The target, a virion structural protein from Salacisavirus pssm2, is modelled with this sequence: MQAVFTTNITIYTGTDFAQTFVLEDTQSNSVMNLNDYTGCAQLKRFESSTKTADFAISFASDRNTGRLSIEMLESVTSTLKPGKYFYDLLLNSPNGTTTRVVEGVALVKKSVTRL

The starting binder is an antibody Fv with these heavy and light chains: VH: EVQLVQSGAEVKKPGASVKVSCKASGYDIRKYFHYWVRQAPGQGLEWIGEILSKFDFINFNEKFKSRATLTVDTSTSTAYLELSSLRSEDTAVYYCAREGEDTYWGQGTLVTVSS VL: DIQMTQSPSSLSASVGDRVTITCKASQNMDGWLAWFQQKPGKAPKGLIRSTTILESGVPSRFSGSGSGTDFTLTISSLQPEDFATYYCQQHDILTITFGQGTKVEIK

Numbering is sequential along each chain and follows no antibody scheme. Binder residues are labelled heavy or light, and all others belong to the target. Every structure and outcome described here comes from a predictive model, and none has been measured.

The site consists of a surface of strands and the loops beside it. On the strands, F86, V105 and L107 offer nonpolar surface to heavy F33, L52, F55 and F57, while target K84 forms a salt bridge with heavy E50 and a hydrogen bond with light H91. The target loop from R45 to S49 faces CDR-H1 and CDR-H3, and the light chain covers the region around target K81, P82 and K109. Each candidate is compared with the baseline, the best design up to that point.

The first candidate combines heavy K54R in CDR-H2 with light M29Y in CDR-L1, and predicted affinity rises. The arginine keeps the lysine's salt bridge to target E103 and also reaches E47, although it comes close to the like charge of R100. Light position 29 has no steady contact with either side chain, but its neighbour, light D30, gains a backbone hydrogen bond to K81. Heavy E50 loses its packing against K84. Neither substitution can be credited separately, and both enter the baseline.

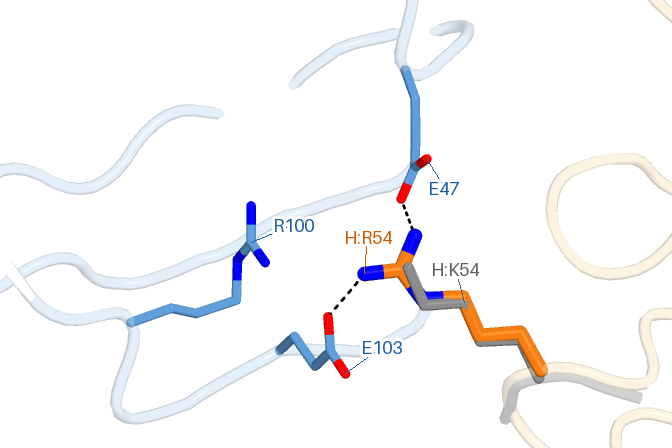
Heavy K54R is shown with target E47, R100 and E103, with the old side chain in gray, the new one in orange and target residues in blue. The close-ups each come from a single predicted structure, whose polar contacts are dashed; a bond that most other predictions lack is treated as absent in the text.

Light I93V, in CDR-L3, is predicted to strengthen binding. Valine retains the isoleucine's contacts with G83, L107 and K109 and adds P82, although a backbone hydrogen bond to K84 is absent from this model. Being a carbon smaller, it may settle more closely against this surface. The substitution is carried forward.

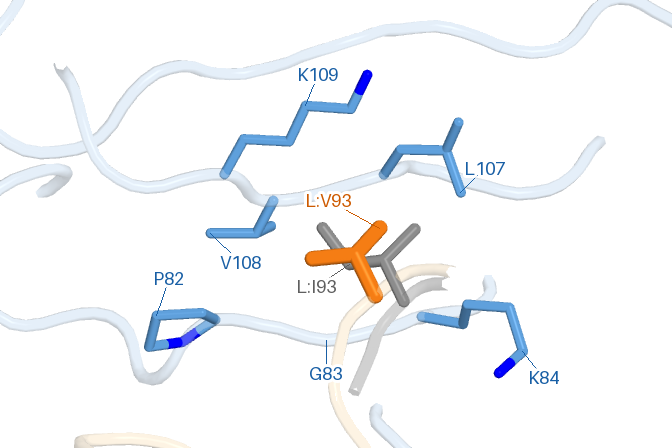
Light I93V is shown with target P82, G83, K84, L107, V108 and K109.

With light H91D, also in CDR-L3, predicted affinity is about the same. The hydrogen bond to K84 becomes a salt bridge. Heavy F33 gains contact with V105 and heavy E50 with K84, while light W32 loses contact with that lysine. Since K84 already has an acidic partner in heavy E50, another may add little, and the baseline keeps its histidine.

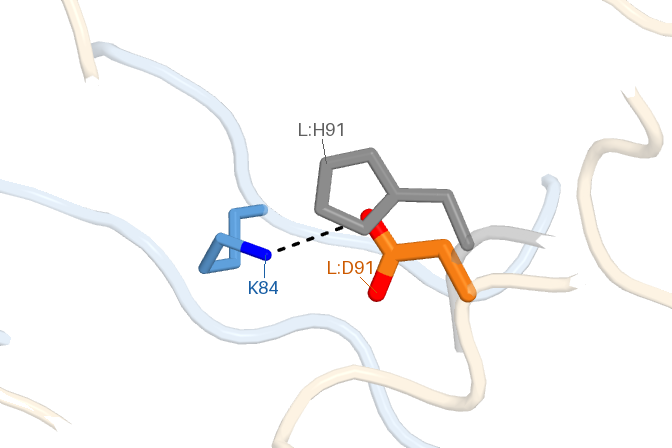
Light H91D is shown beside target K84.

The candidate carrying heavy G100D in CDR-H3 ranks higher. Glycine only grazes F46, whereas aspartate lies against S48 and forms hydrogen bonds with that serine and with the backbone of E47 and S48. Around it, heavy K31 and Y32 gain contact with E47, and heavy E99 with F46. A carboxylate is well suited to accepting bonds from backbone amides and a hydroxyl, and this grip on the loop plausibly outweighs the losses: heavy R54 gives up its bridge to E47, and light W32 its contacts with G83 and K84. This candidate becomes the baseline.

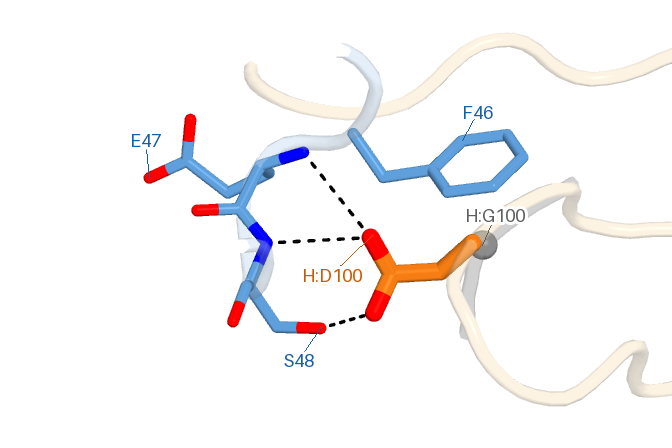
Heavy G100D is shown with target F46, E47 and S48.

Heavy K31R, in CDR-H1, leaves predicted affinity essentially unchanged. Both side chains rest against E47, and arginine adds a salt bridge to it. Meanwhile the backbone hydrogen bond between light V93 and K84, present in the current baseline model, disappears. The new charge pair brings no evident net benefit, and lysine stays.

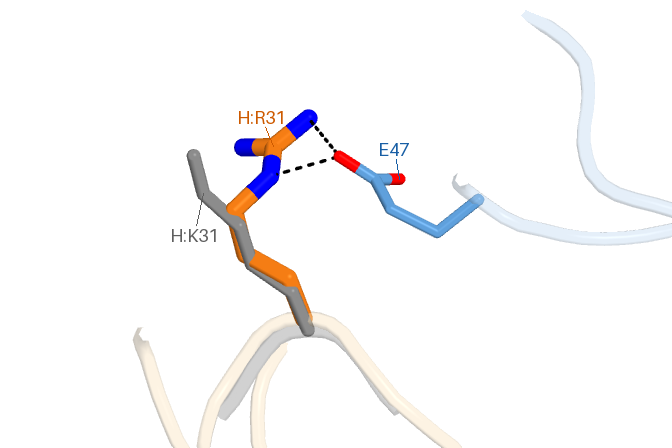
Heavy K31R is shown beside target E47.

Heavy T103N, in CDR-H3, ranks about level with the baseline and is not retained. Neither threonine nor asparagine makes steady contact with the target. Hydrogen bonds from light S50 to K81 and from the light V93 backbone to K84 are lost, without apparent cost.

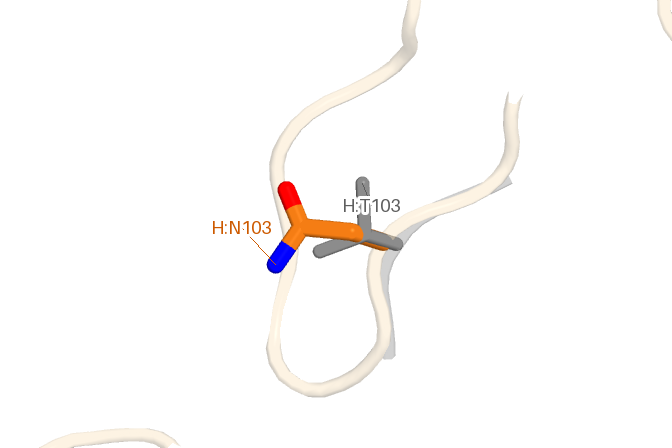
Heavy T103N is shown with no target residue close enough to draw.

Light H91D, now on a baseline containing heavy D100, again has no clear effect on predicted binding. As before, a salt bridge replaces the hydrogen bond to K84. Light S50 switches its hydrogen bond from K81 to R45, and light D30 gains a backbone bond to K81. A neutral or an acidic partner seems to serve K84 equally well here, and histidine remains.

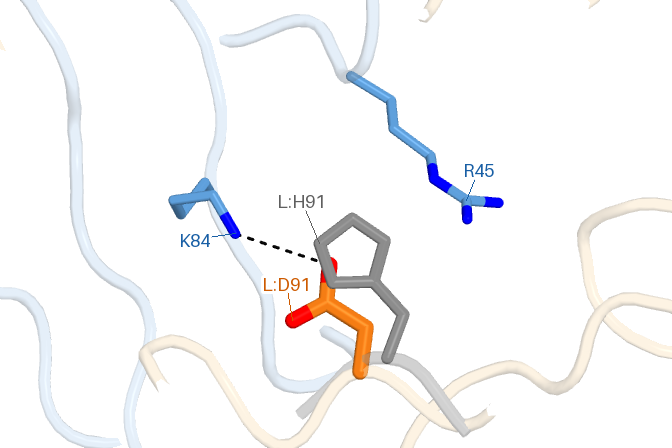
Light H91D is shown with target R45 and K84.

When heavy Y32K in CDR-H1 is combined with heavy E101S in CDR-H3, predicted affinity falls sharply. The tyrosine lies against E47, but the lysine finds no steady partner. The short serine keeps only the contact with F46, losing the glutamate's contacts with S48 and S49, including the hydrogen bond to S49. Heavy D100 also loses its bonds to the loop backbone, and heavy K31 its contact with E47. New links from heavy R54 to E47 and light D30 to K81 apparently cannot make up for a looser hold on the loop. This candidate cannot apportion the loss between its substitutions, and both are discarded.

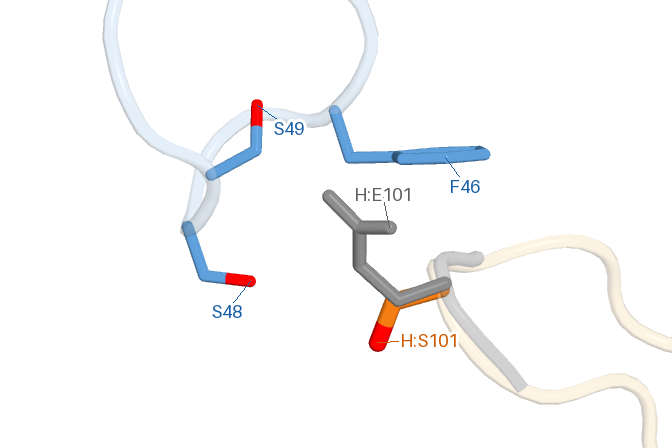
Heavy E101S is shown with target F46, S48 and S49.

Heavy D28N removes a charge from CDR-H1 and scores about the same as the baseline. Neither residue engages the target steadily. Elsewhere, heavy R54 regains its bridge to E47 and light S50 loses its bond to K81. The substitution is not kept.

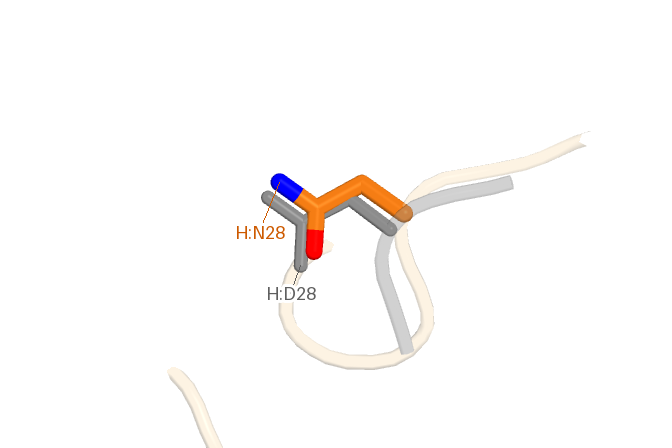
Heavy D28N is shown with no target residue near enough to include.

The same exchange in CDR-H2, heavy D56N, makes little difference to predicted affinity. This position has no steady target contact before or after, and the other contacts are unaltered, so its charge appears dispensable. The baseline stands.

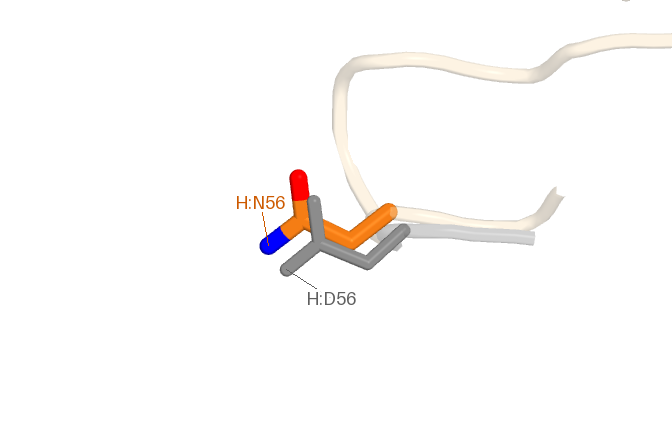
Heavy D56N is shown without target residues, as none lies close by.

Heavy Y32R is predicted to weaken binding greatly. Arginine replaces the tyrosine's packing against E47 with a salt bridge, and heavy R54 bridges to E47 as well. However, heavy D100 loses its hydrogen bonds to the backbone of E47 and S48, and heavy E99 loses contact with F46. A reasonable inference is that the aromatic ring helps hold the target loop and CDR-H3 in register, a role that complementary charge does not fill. Tyrosine is retained.

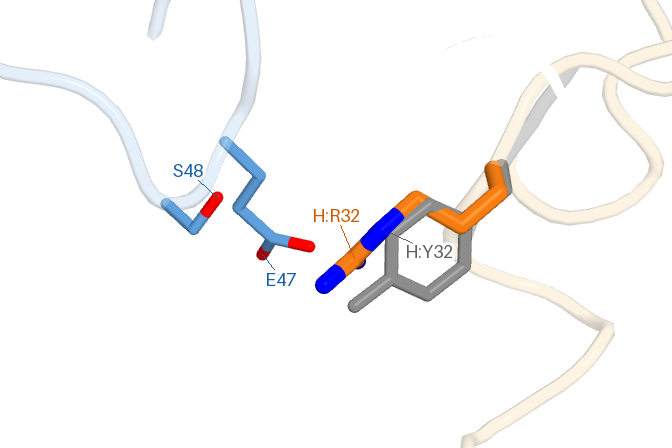
Heavy Y32R is shown with target E47 and S48.

A candidate pairing heavy F55W in CDR-H2 with light L94Y in CDR-L3 ranks alongside the baseline. Tryptophan keeps the phenylalanine's contacts with T6, E103, G104 and V105, reaches F86 and forms a hydrogen bond to E103. Where leucine only brushes L107, tyrosine lies against K109 and hydrogen-bonds to it. In exchange, light D30 loses packing against K110, and light V93 against P82. The larger rings are accommodated together without a net gain, and neither is adopted.

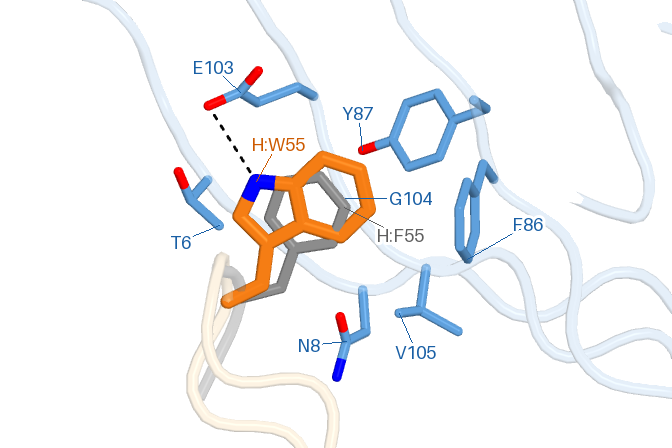
Heavy F55W is shown with target T6, N8, F86, Y87, E103, G104 and V105.

Predicted affinity holds roughly steady with heavy R54L. Leucine has no stable target contact, so both the salt bridge to E103 and the close approach to R100 disappear. The lost attraction and the relieved repulsion may cancel. Arginine stays in the baseline, though it does not seem essential in this background.

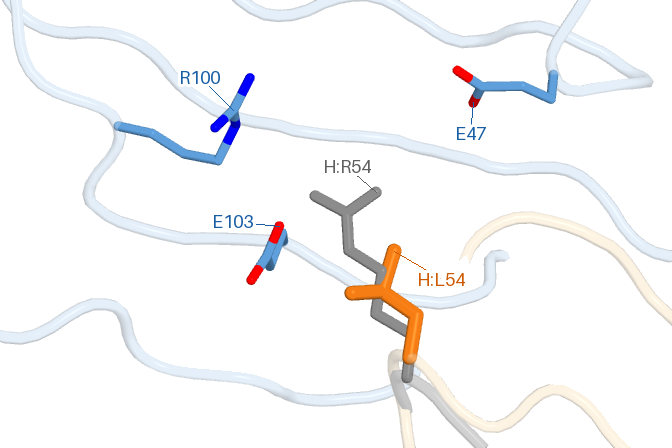
Heavy R54L is shown with target E47, R100 and E103.

Light V93M scores below the baseline. Methionine still meets L107 and K109 but loses P82, G83 and the backbone hydrogen bond to K84. Light S50 also loses its bond to K81, while heavy R54 gains a bridge to E47. With valine ranking above both isoleucine and methionine, the position appears to prefer a compact side chain that lets the backbones approach each other. Valine is kept.

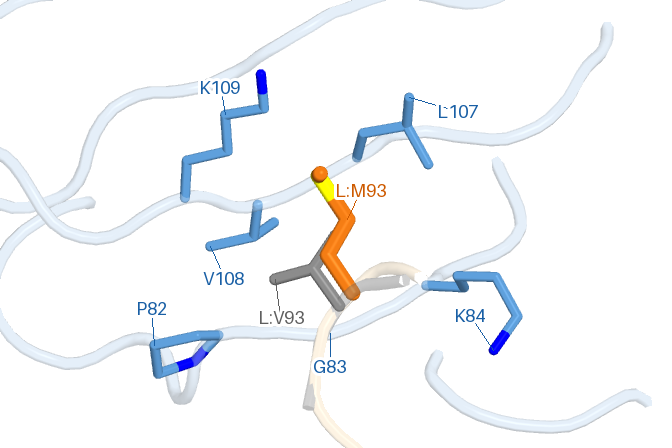
Light V93M is shown with target P82, G83, K84, L107, V108 and K109.

For heavy Y32K alone, predicted affinity is lower. The contact with E47 vanishes, as does that of heavy K31, and heavy D100 again loses its bonds to the loop backbone. Heavy R54 gains a bridge to E47, light D30 a backbone bond to K81 and light W32 a contact with G83, evidently without compensating. The decline is smaller than when heavy E101S accompanies it, which suggests that the glutamate makes a contribution of its own. The baseline is unchanged.

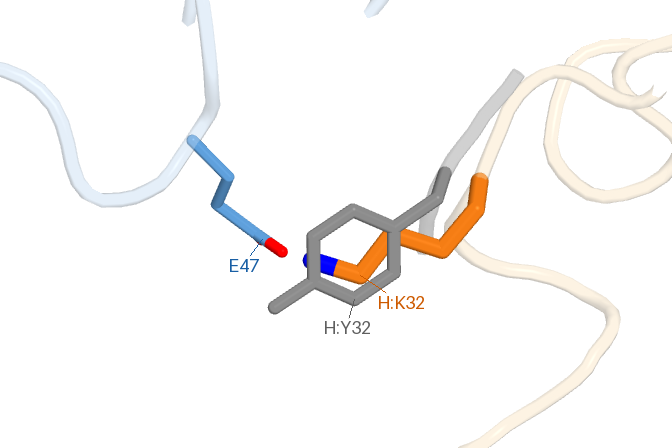
Heavy Y32K is shown beside target E47.

Light D30E, in CDR-L1, is predicted to leave binding much as it is. Aspartate touches P82 and K110 and forms a salt bridge with the latter. The longer glutamate still touches K110 but bridges to R114 instead, and both it and light V93 lack contact with P82. Trading one basic partner for another seems neutral, and the substitution is set aside.

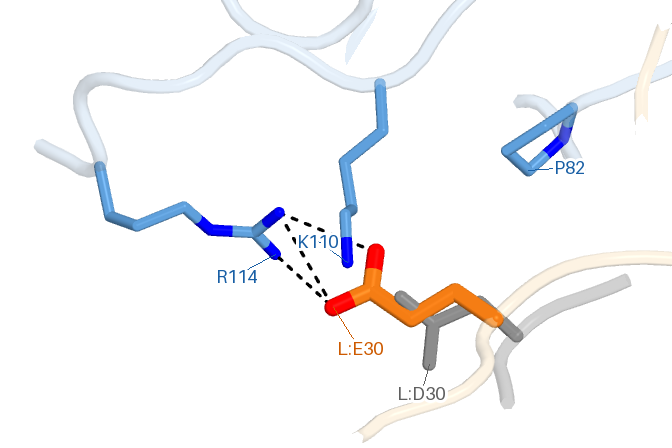
Light D30E is shown with target P82, K110 and R114.

At the same position, light D30W scores on a par with the baseline. Tryptophan gives up the salt bridge and spreads over P82, K110 and R114. Contact between its ring and the long basic side chains may replace what the charge provides. Aspartate remains.

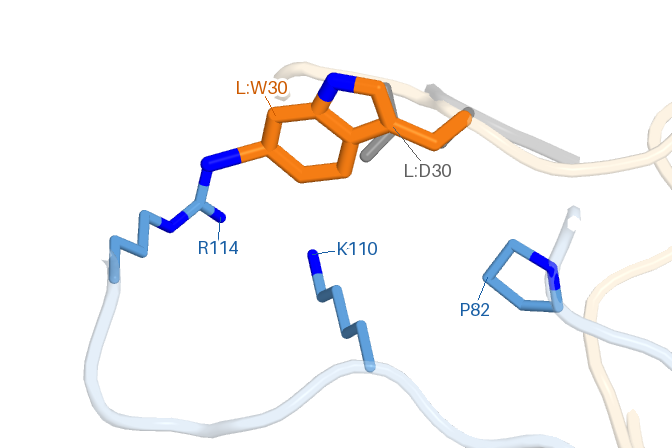
Light D30W is shown with target P82, K110 and R114.

Heavy Y32R together with heavy D100I ranks far lower. Here the arginine has no steady contact in place of the tyrosine's with E47. Isoleucine lies against R45 and F46, but its side chain cannot make the aspartate's hydrogen bonds to E47 and S48. Heavy E99 loses F46, and heavy E101 loses its hold on S49, while light L94 gains contact with L107. Because heavy Y32R alone already causes a large fall, the share due to isoleucine is unknown. Neither substitution is kept.

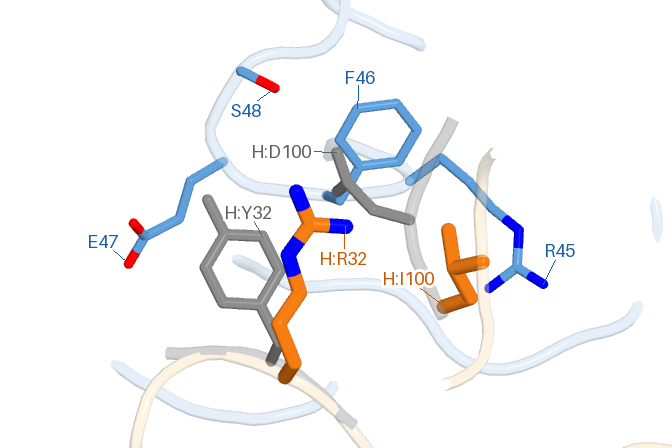
Heavy D100I and heavy Y32R are shown with target R45, F46, E47 and S48.

The best design overall thus carries heavy K54R and G100D with light M29Y and I93V. Its predicted affinity is far higher than that of the starting Fv, and its interface is modelled with confidence.

Its sequence is: VH: EVQLVQSGAEVKKPGASVKVSCKASGYDIRKYFHYWVRQAPGQGLEWIGEILSRFDFINFNEKFKSRATLTVDTSTSTAYLELSSLRSEDTAVYYCAREDEDTYWGQGTLVTVSS VL: DIQMTQSPSSLSASVGDRVTITCKASQNYDGWLAWFQQKPGKAPKGLIRSTTILESGVPSRFSGSGSGTDFTLTISSLQPEDFATYYCQQHDVLTITFGQGTKVEIK

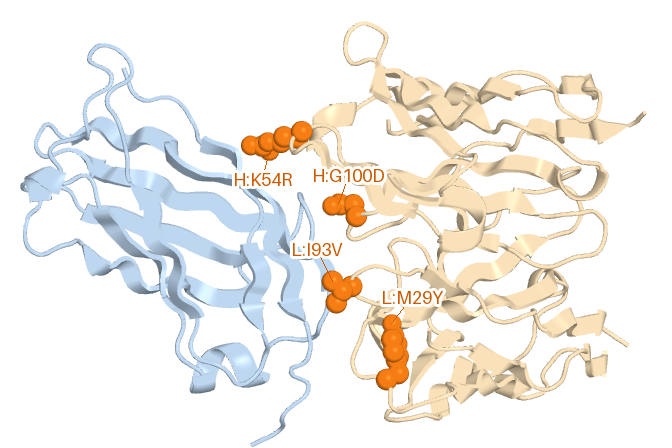
The whole final complex is shown with the target in pale blue, the binder in pale orange and the side chains that differ from the start as orange spheres.

Taken together, the predictions favor a binder that holds the target loop from F46 to S49 by hydrogen bonds and close fit. That means aspartate at heavy 100 to engage the backbone and S48, tyrosine at heavy 32 against E47, and probably glutamate at heavy 101 to reach S49. In the light chain, they favor a small branched side chain, valine, at position 93, against target P82, G83, L107 and K109. The best design also retains nonpolar residues at heavy 33, 52, 55 and 57 over the strands, with heavy E50 and a polar residue at light 91 meeting K84, and light W32 against R45 and K81, although most of these positions are never varied.

The predictions disfavor lysine or arginine at heavy 32, despite the nearby acidic E47, and the longer methionine at light 93. They are largely indifferent to the alternatives tried singly at heavy 28, 31, 54, 56 and 103 and at light 30 and 91. An added salt bridge is not enough by itself to raise predicted affinity at this site, where the clearest gains accompany a closer fit to the target's backbone.